# Nanobody mutations against a Rhizoctonia solani WD40 repeat-like protein

Target sequence: MVVHEGHTDTINSVTFSPDGKSVVSGSDDNTVRMWNANSSSPIGEPLEGHSSYVQSVSYSPLGNLIASGSWDNTIRLWDPSTGQQSGDILKGDHTFFSVAFAPDAKLIASGGGSSYSPTGSAVQLWDVQTRKAALILT

Starting nanobody, numbered sequentially along the chain: QVQLVESGGGLVQAGGSLRLSCVVSGSISKKPIMGWYRQAPGKQRELVAAINPAGITYYVDSVKGRFTISKDNAKKTVYLQMNSLKPEDTADYFCNLEEYGYYRTDVWGQGTQVTVSS

Every structure and binding effect described here is a computed prediction, not a measurement.

## Design 1: N52Q

Nanobody residue N52, in CDR2, only grazes the target's W71 and T95. With glutamine there, predicted affinity is essentially unchanged. The longer amide hydrogen-bonds to target T95 and Y116 without an evident gain, so the starting sequence remains the parent.

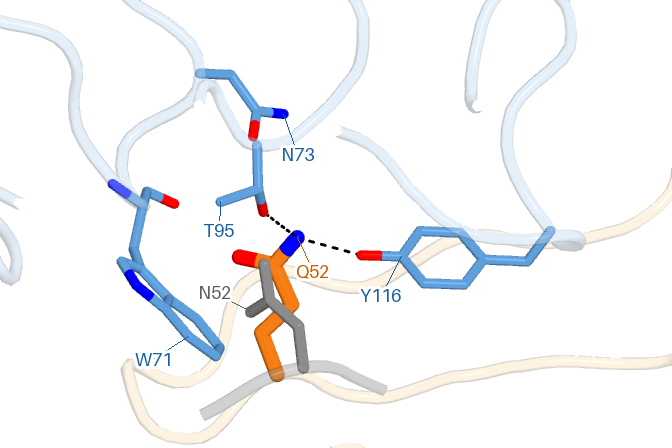
N52Q near target W71, N73, T95 and Y116, with the old side chain gray, the new one orange and target residues blue. The close-ups each come from a single predicted structure, whose polar contacts are dashed; some don't hold up in repeat predictions, and the text doesn't count them.

## Design 2: I33W + N52H + A54I + I56V

In CDR1, I33 rests against target W71 and Y116. In CDR2, N52 brushes target W71 and T95, A54 brushes S52 and W71, and I56 lies against D72 and N73.

This design ranks lower and is dropped. Its docking is uncertain; tryptophan may be too bulky at 33, but no mutation can be singled out.

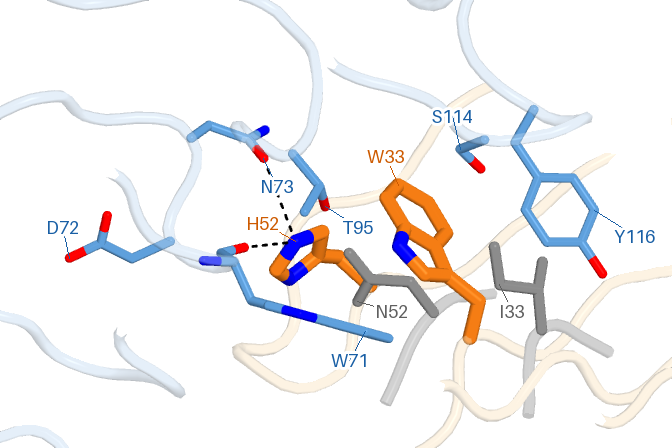
I33W and N52H beside target W71, N73, T95 and Y116.

## Design 3: K31R + P32A + N52Q + N96R

CDR1's K31 forms a salt bridge with target D28, hydrogen-bonds to N12 and Q55, and leans on Y53 and W71. N52 grazes target W71 and T95, while P32 (CDR1) and N96 (CDR3) have no lasting contact.

The combination is predicted to strengthen binding and becomes the parent. R31 keeps lysine's partners, Q52 hydrogen-bonds to target N73, T95 and Y116, and R96 just reaches S115. Since N52Q alone was neutral, the gain probably involves the other mutations.

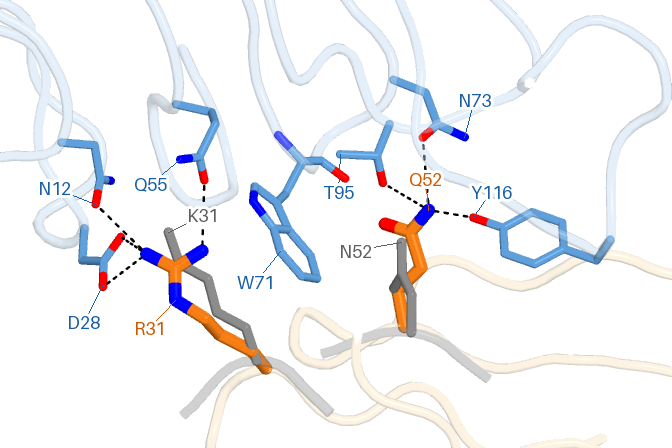
K31R and N52Q with target N12, D28, Q55, N73, T95 and Y116.

## Design 4: K30L

The parent's K30, in CDR1, makes salt bridges with target D9 and D28 and lies along Y53, with a backbone hydrogen bond there too. Leucine ranks far lower, leaving no reliable model of the complex. It offers the aspartates no positive charge, which likely explains the loss. Lysine stays.

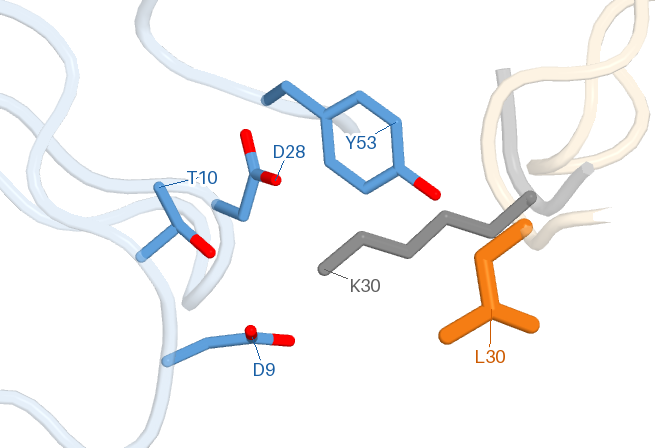
K30L near target D9, T10, D28 and Y53.

## Design 5: R31P

Next door, R31 engages target D28, N12 and Q55 through its polar tip and rests on Y53 and W71. Predicted affinity is much lower with proline, and the binding mode becomes uncertain. Proline lacks arginine's charge and reach, and may also distort CDR1. The parent is kept.

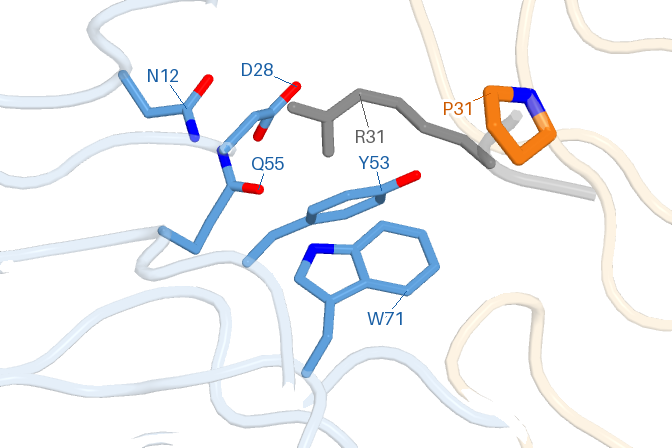
R31P laid onto the parent's pose, near target N12, D28, Y53, Q55 and W71.

## Design 6: I33K + I56R + Y58N + R104I

I33 contacts target W71 and Y116, I56 meets D72, and CDR2's Y58 sits against Y116. R104, in CDR3, has no steady partner.

By the score this set is far inferior, and it is discarded with no dependable placement on the target. Putting charged or polar groups in place of nonpolar contacts may be costly, especially beside the target's aromatic rings.

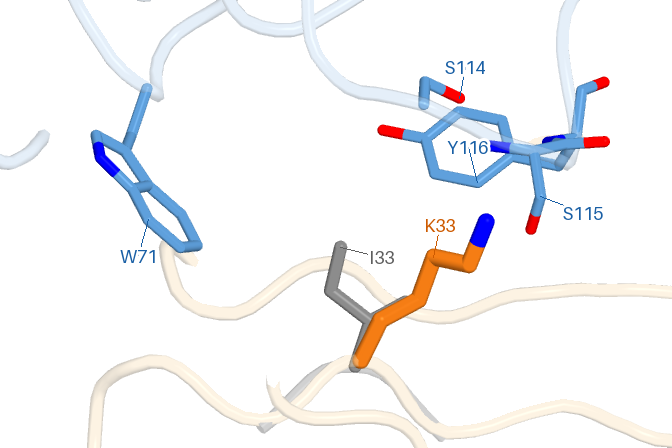
I33K laid onto the parent's pose, near target W71, S114, S115 and Y116.

## Design 7: A54L + I56T + Y58F + Y100F

A54 touches target S52, I56 touches D72, Y58 touches Y116, and CDR3's Y100 rests on F97. The design ranks lower, so the parent stands.

L54 adds contact with target Y53, F58 adds D93, and F100 retains F97. However, T56 only skims the surface, R31 loses target Y53, and Q52 no longer nestles against Y116, although it gains a hydrogen bond to W71's backbone. Looser packing may outweigh the additions.

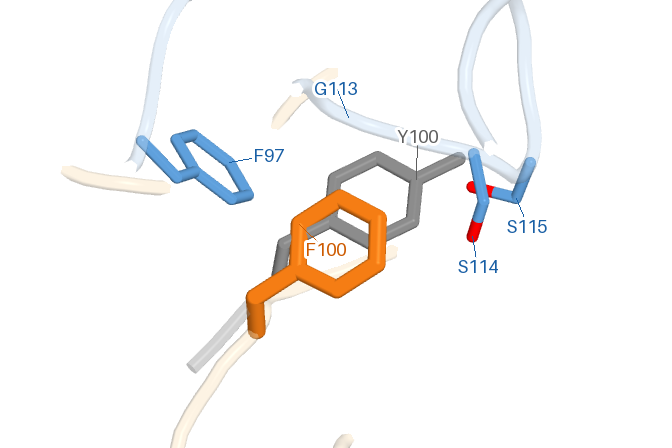
Y100F with target F97, G113, S114 and S115.

## Design 8: G55D + I56L + Y58V + E98D

G55, in CDR2, has no regular target contact. I56 and Y58 meet target D72 and Y116 respectively, and CDR3's E98 hydrogen-bonds to S115. Predicted affinity is higher, making this the new parent.

D55 stays free of the target, L56 covers D72 and N73, and V58 still reaches Y116. The shorter D98 keeps its hydrogen bond and now fits against target S115, whose backbone also bonds to R96 and framework Y37. Q52 trades its bond to target T95 for one to W71's backbone. A closer fit around S115 is a plausible reason, though no single mutation can take the credit.

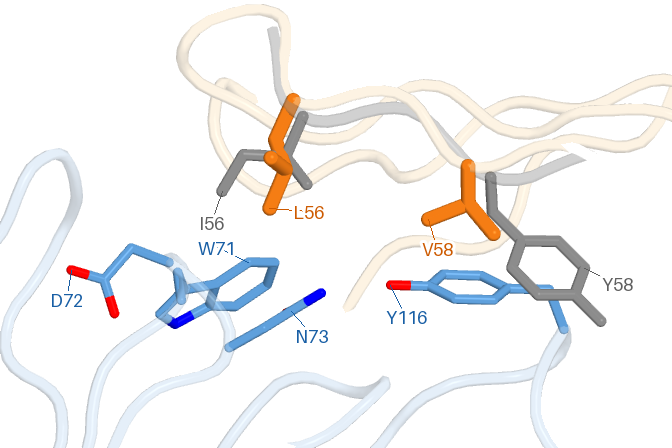
I56L and Y58V against target W71, D72, N73 and Y116.

## Design 9: K30Y

K30 still bridges target D9 and D28 and contacts Y53. Tyrosine is predicted to weaken binding sharply and is not kept. The complex cannot be modelled with confidence. As with leucine, an uncharged side chain apparently cannot stand in for the salt bridges, even with a hydroxyl to offer.

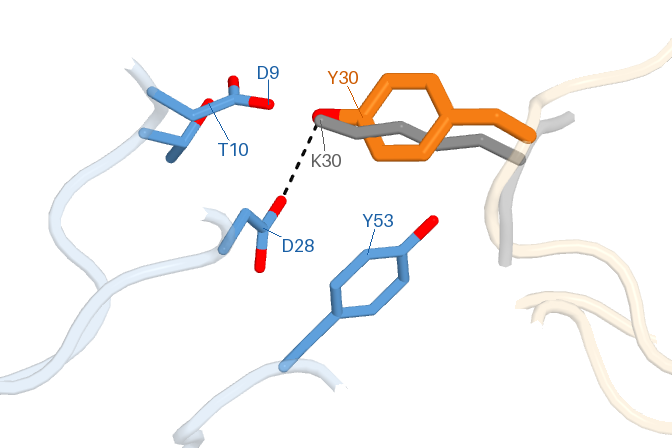
K30Y near target D9, T10, D28 and Y53.

## Design 10: K30I + A50M + Q52W + R104N

K30 pairs with the target's aspartates, and CDR2's A50 sits against target Y116. Q52 hydrogen-bonds to target N73, Y116 and the W71 backbone, while R104 has no stable contact.

This design ranks far below the parent, which is retained. No trustworthy pose emerges. Losing K30 could be explanation enough, though the larger residues at 50 and 52 may also crowd target Y116.

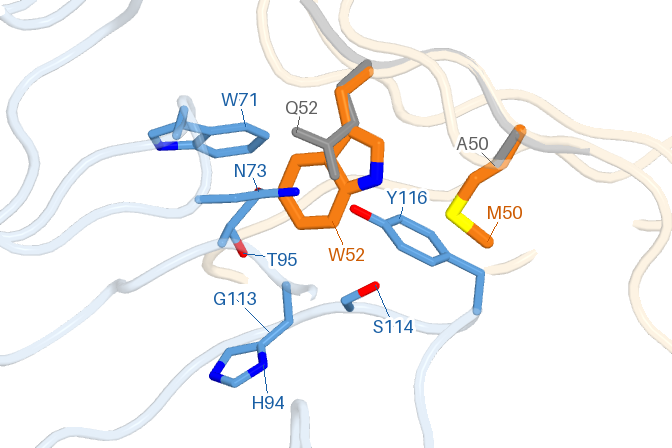
Q52W and A50M laid onto the parent's pose, near target W71, N73, T95 and Y116.

## Design 11: R31E + A50D + Q52I + R96N

R31 is paired with target D28, A50 touches Y116, Q52 bonds to W71, N73 and Y116, and R96 bonds to the S115 backbone. Predicted affinity falls steeply, and the mutations are set aside.

The docking is unresolved. E31 would likely repel target D28, D50 would put a charge against an aromatic ring, and isoleucine cannot make glutamine's hydrogen bonds. Any of these could contribute.

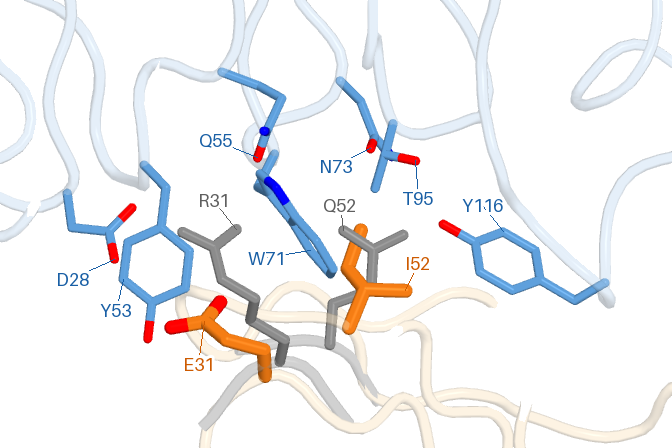
R31E and Q52I laid onto the parent's pose, near target D28, Y53, Q55, W71, N73 and Y116.

## Design 12: E99D

E99, in CDR3, makes no persistent contact with the target. Shortening it to aspartate gives a design that is far superior by the score and becomes the parent.

D99 has no steady contact either, but neighbouring Y100 now reaches target W71 as well as F97. The mutation may subtly reposition CDR3, although the contacts alone do not explain so large a gain.

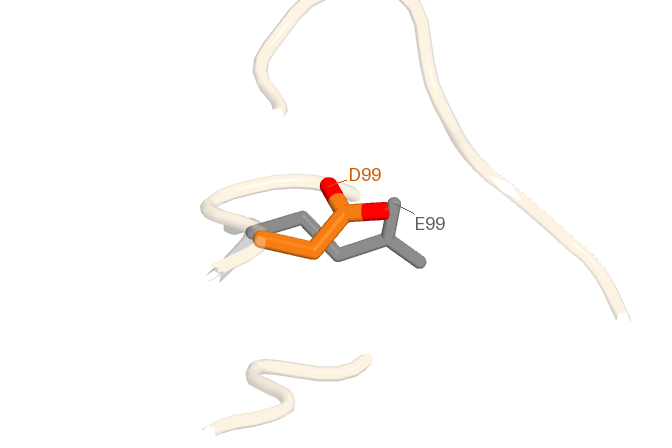
E99D, with no target residue close enough to be drawn.

## Design 13: Y103P

Y103 is another CDR3 residue without a regular target partner. With proline, the design ranks about level with the parent and is not adopted. P103 also stays off the target, which may explain the tolerance, although R31 loses its hydrogen bond to target Q55.

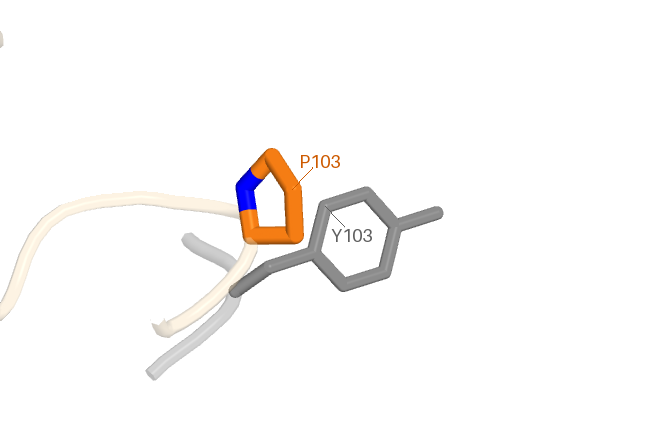
Y103P, with no target residue near enough to show.

## Design 14: R31A

R31 retains its polar links to target N12, D28 and Q55 and its contact with Y53 and W71. Alanine is predicted to weaken binding, so arginine stays. A31 touches only target W71, and D98 sits less snugly against S115. The lost salt bridge and hydrogen bonds are the likely cause.

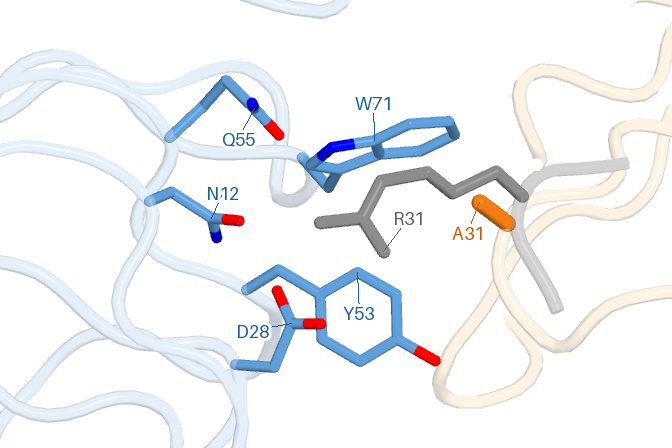
R31A with target N12, D28, Y53, Q55 and W71.

## Design 15: R31W

Tryptophan replaces the same arginine, with its polar network and aromatic neighbours. The design ranks much lower and is dropped.

W31 preserves contact with target Y53 and W71 but loses N12, D28 and Q55. Packing alone seems insufficient here, and since tryptophan fares worse than alanine, its bulk may add a penalty.

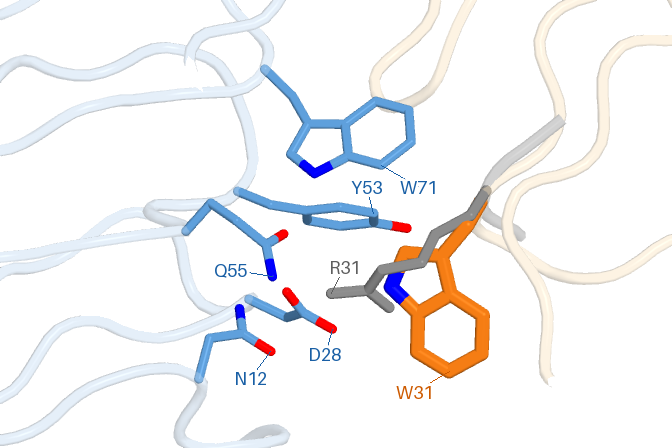
R31W with target N12, D28, Y53, Q55 and W71.

## Design 16: L56N + V58Y + R96N + Y100F

L56 lies against target D72 and N73, V58 against Y116, and Y100 against W71 and F97, while R96 bonds to the S115 backbone. Predicted affinity is far lower, and the parent is unchanged.

Y58 still meets target Y116, N96 hydrogen-bonds to S115, and F100 keeps its aromatic partners and adds G113, but N56 makes only glancing contact. Design 7 also combined a small polar residue at 56 with Y100F and ranked lower, so both are suspects, though neither was tried alone.

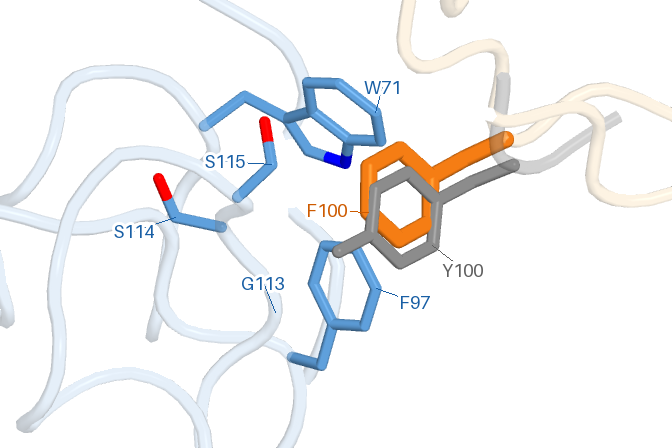
Y100F with target W71, F97, G113, S114 and S115.

## The resulting nanobody

Design 12 is the best overall, ranking far above the start with a confidently modelled interface. It carries K31R + P32A + N52Q + G55D + I56L + Y58V + N96R + E98D + E99D.

Final sequence: QVQLVESGGGLVQAGGSLRLSCVVSGSISKRAIMGWYRQAPGKQRELVAAIQPADLTVYVDSVKGRFTISKDNAKKTVYLQMNSLKPEDTADYFCRLDDYGYYRTDVWGQGTQVTVSS

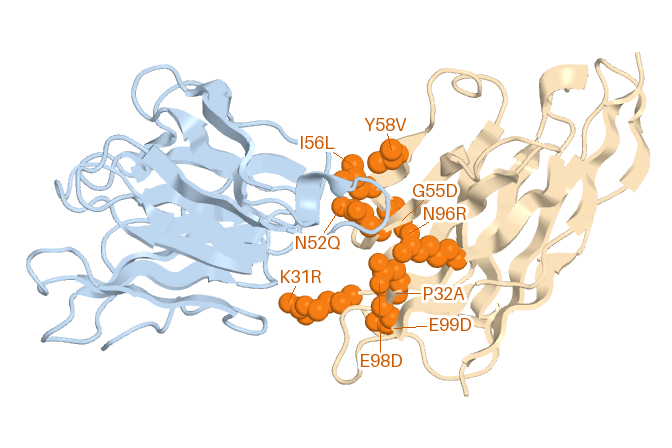
The final complex, with the target pale blue, the nanobody pale orange and side chains that differ from the start as orange spheres.

## What this target wants from a binder

The predictions most clearly favor long, positively charged side chains in CDR1: lysine at 30 for target D9 and D28, and arginine or lysine at 31 for D28, N12 and Q55. Every uncharged or acidic replacement tried there appears in a lower-ranking design.

Around target W71 and Y116, the models favor compact nonpolar residues, namely I33, L47, A50, P53 and V58, with Q52 supplying hydrogen bonds and L56 covering target D72 and N73. Evidence from combined mutations cautions against bulk or charge at 33 and 50, and against polar residues at 56.

On the CDR3 side, the preferred arrangement has R96, D98 and framework Y37 hydrogen-bonding to target S115, and Y100 against W71 and F97. Aspartate is strongly favored over glutamate at 99, so even a position with no steady target contact can shape predicted affinity.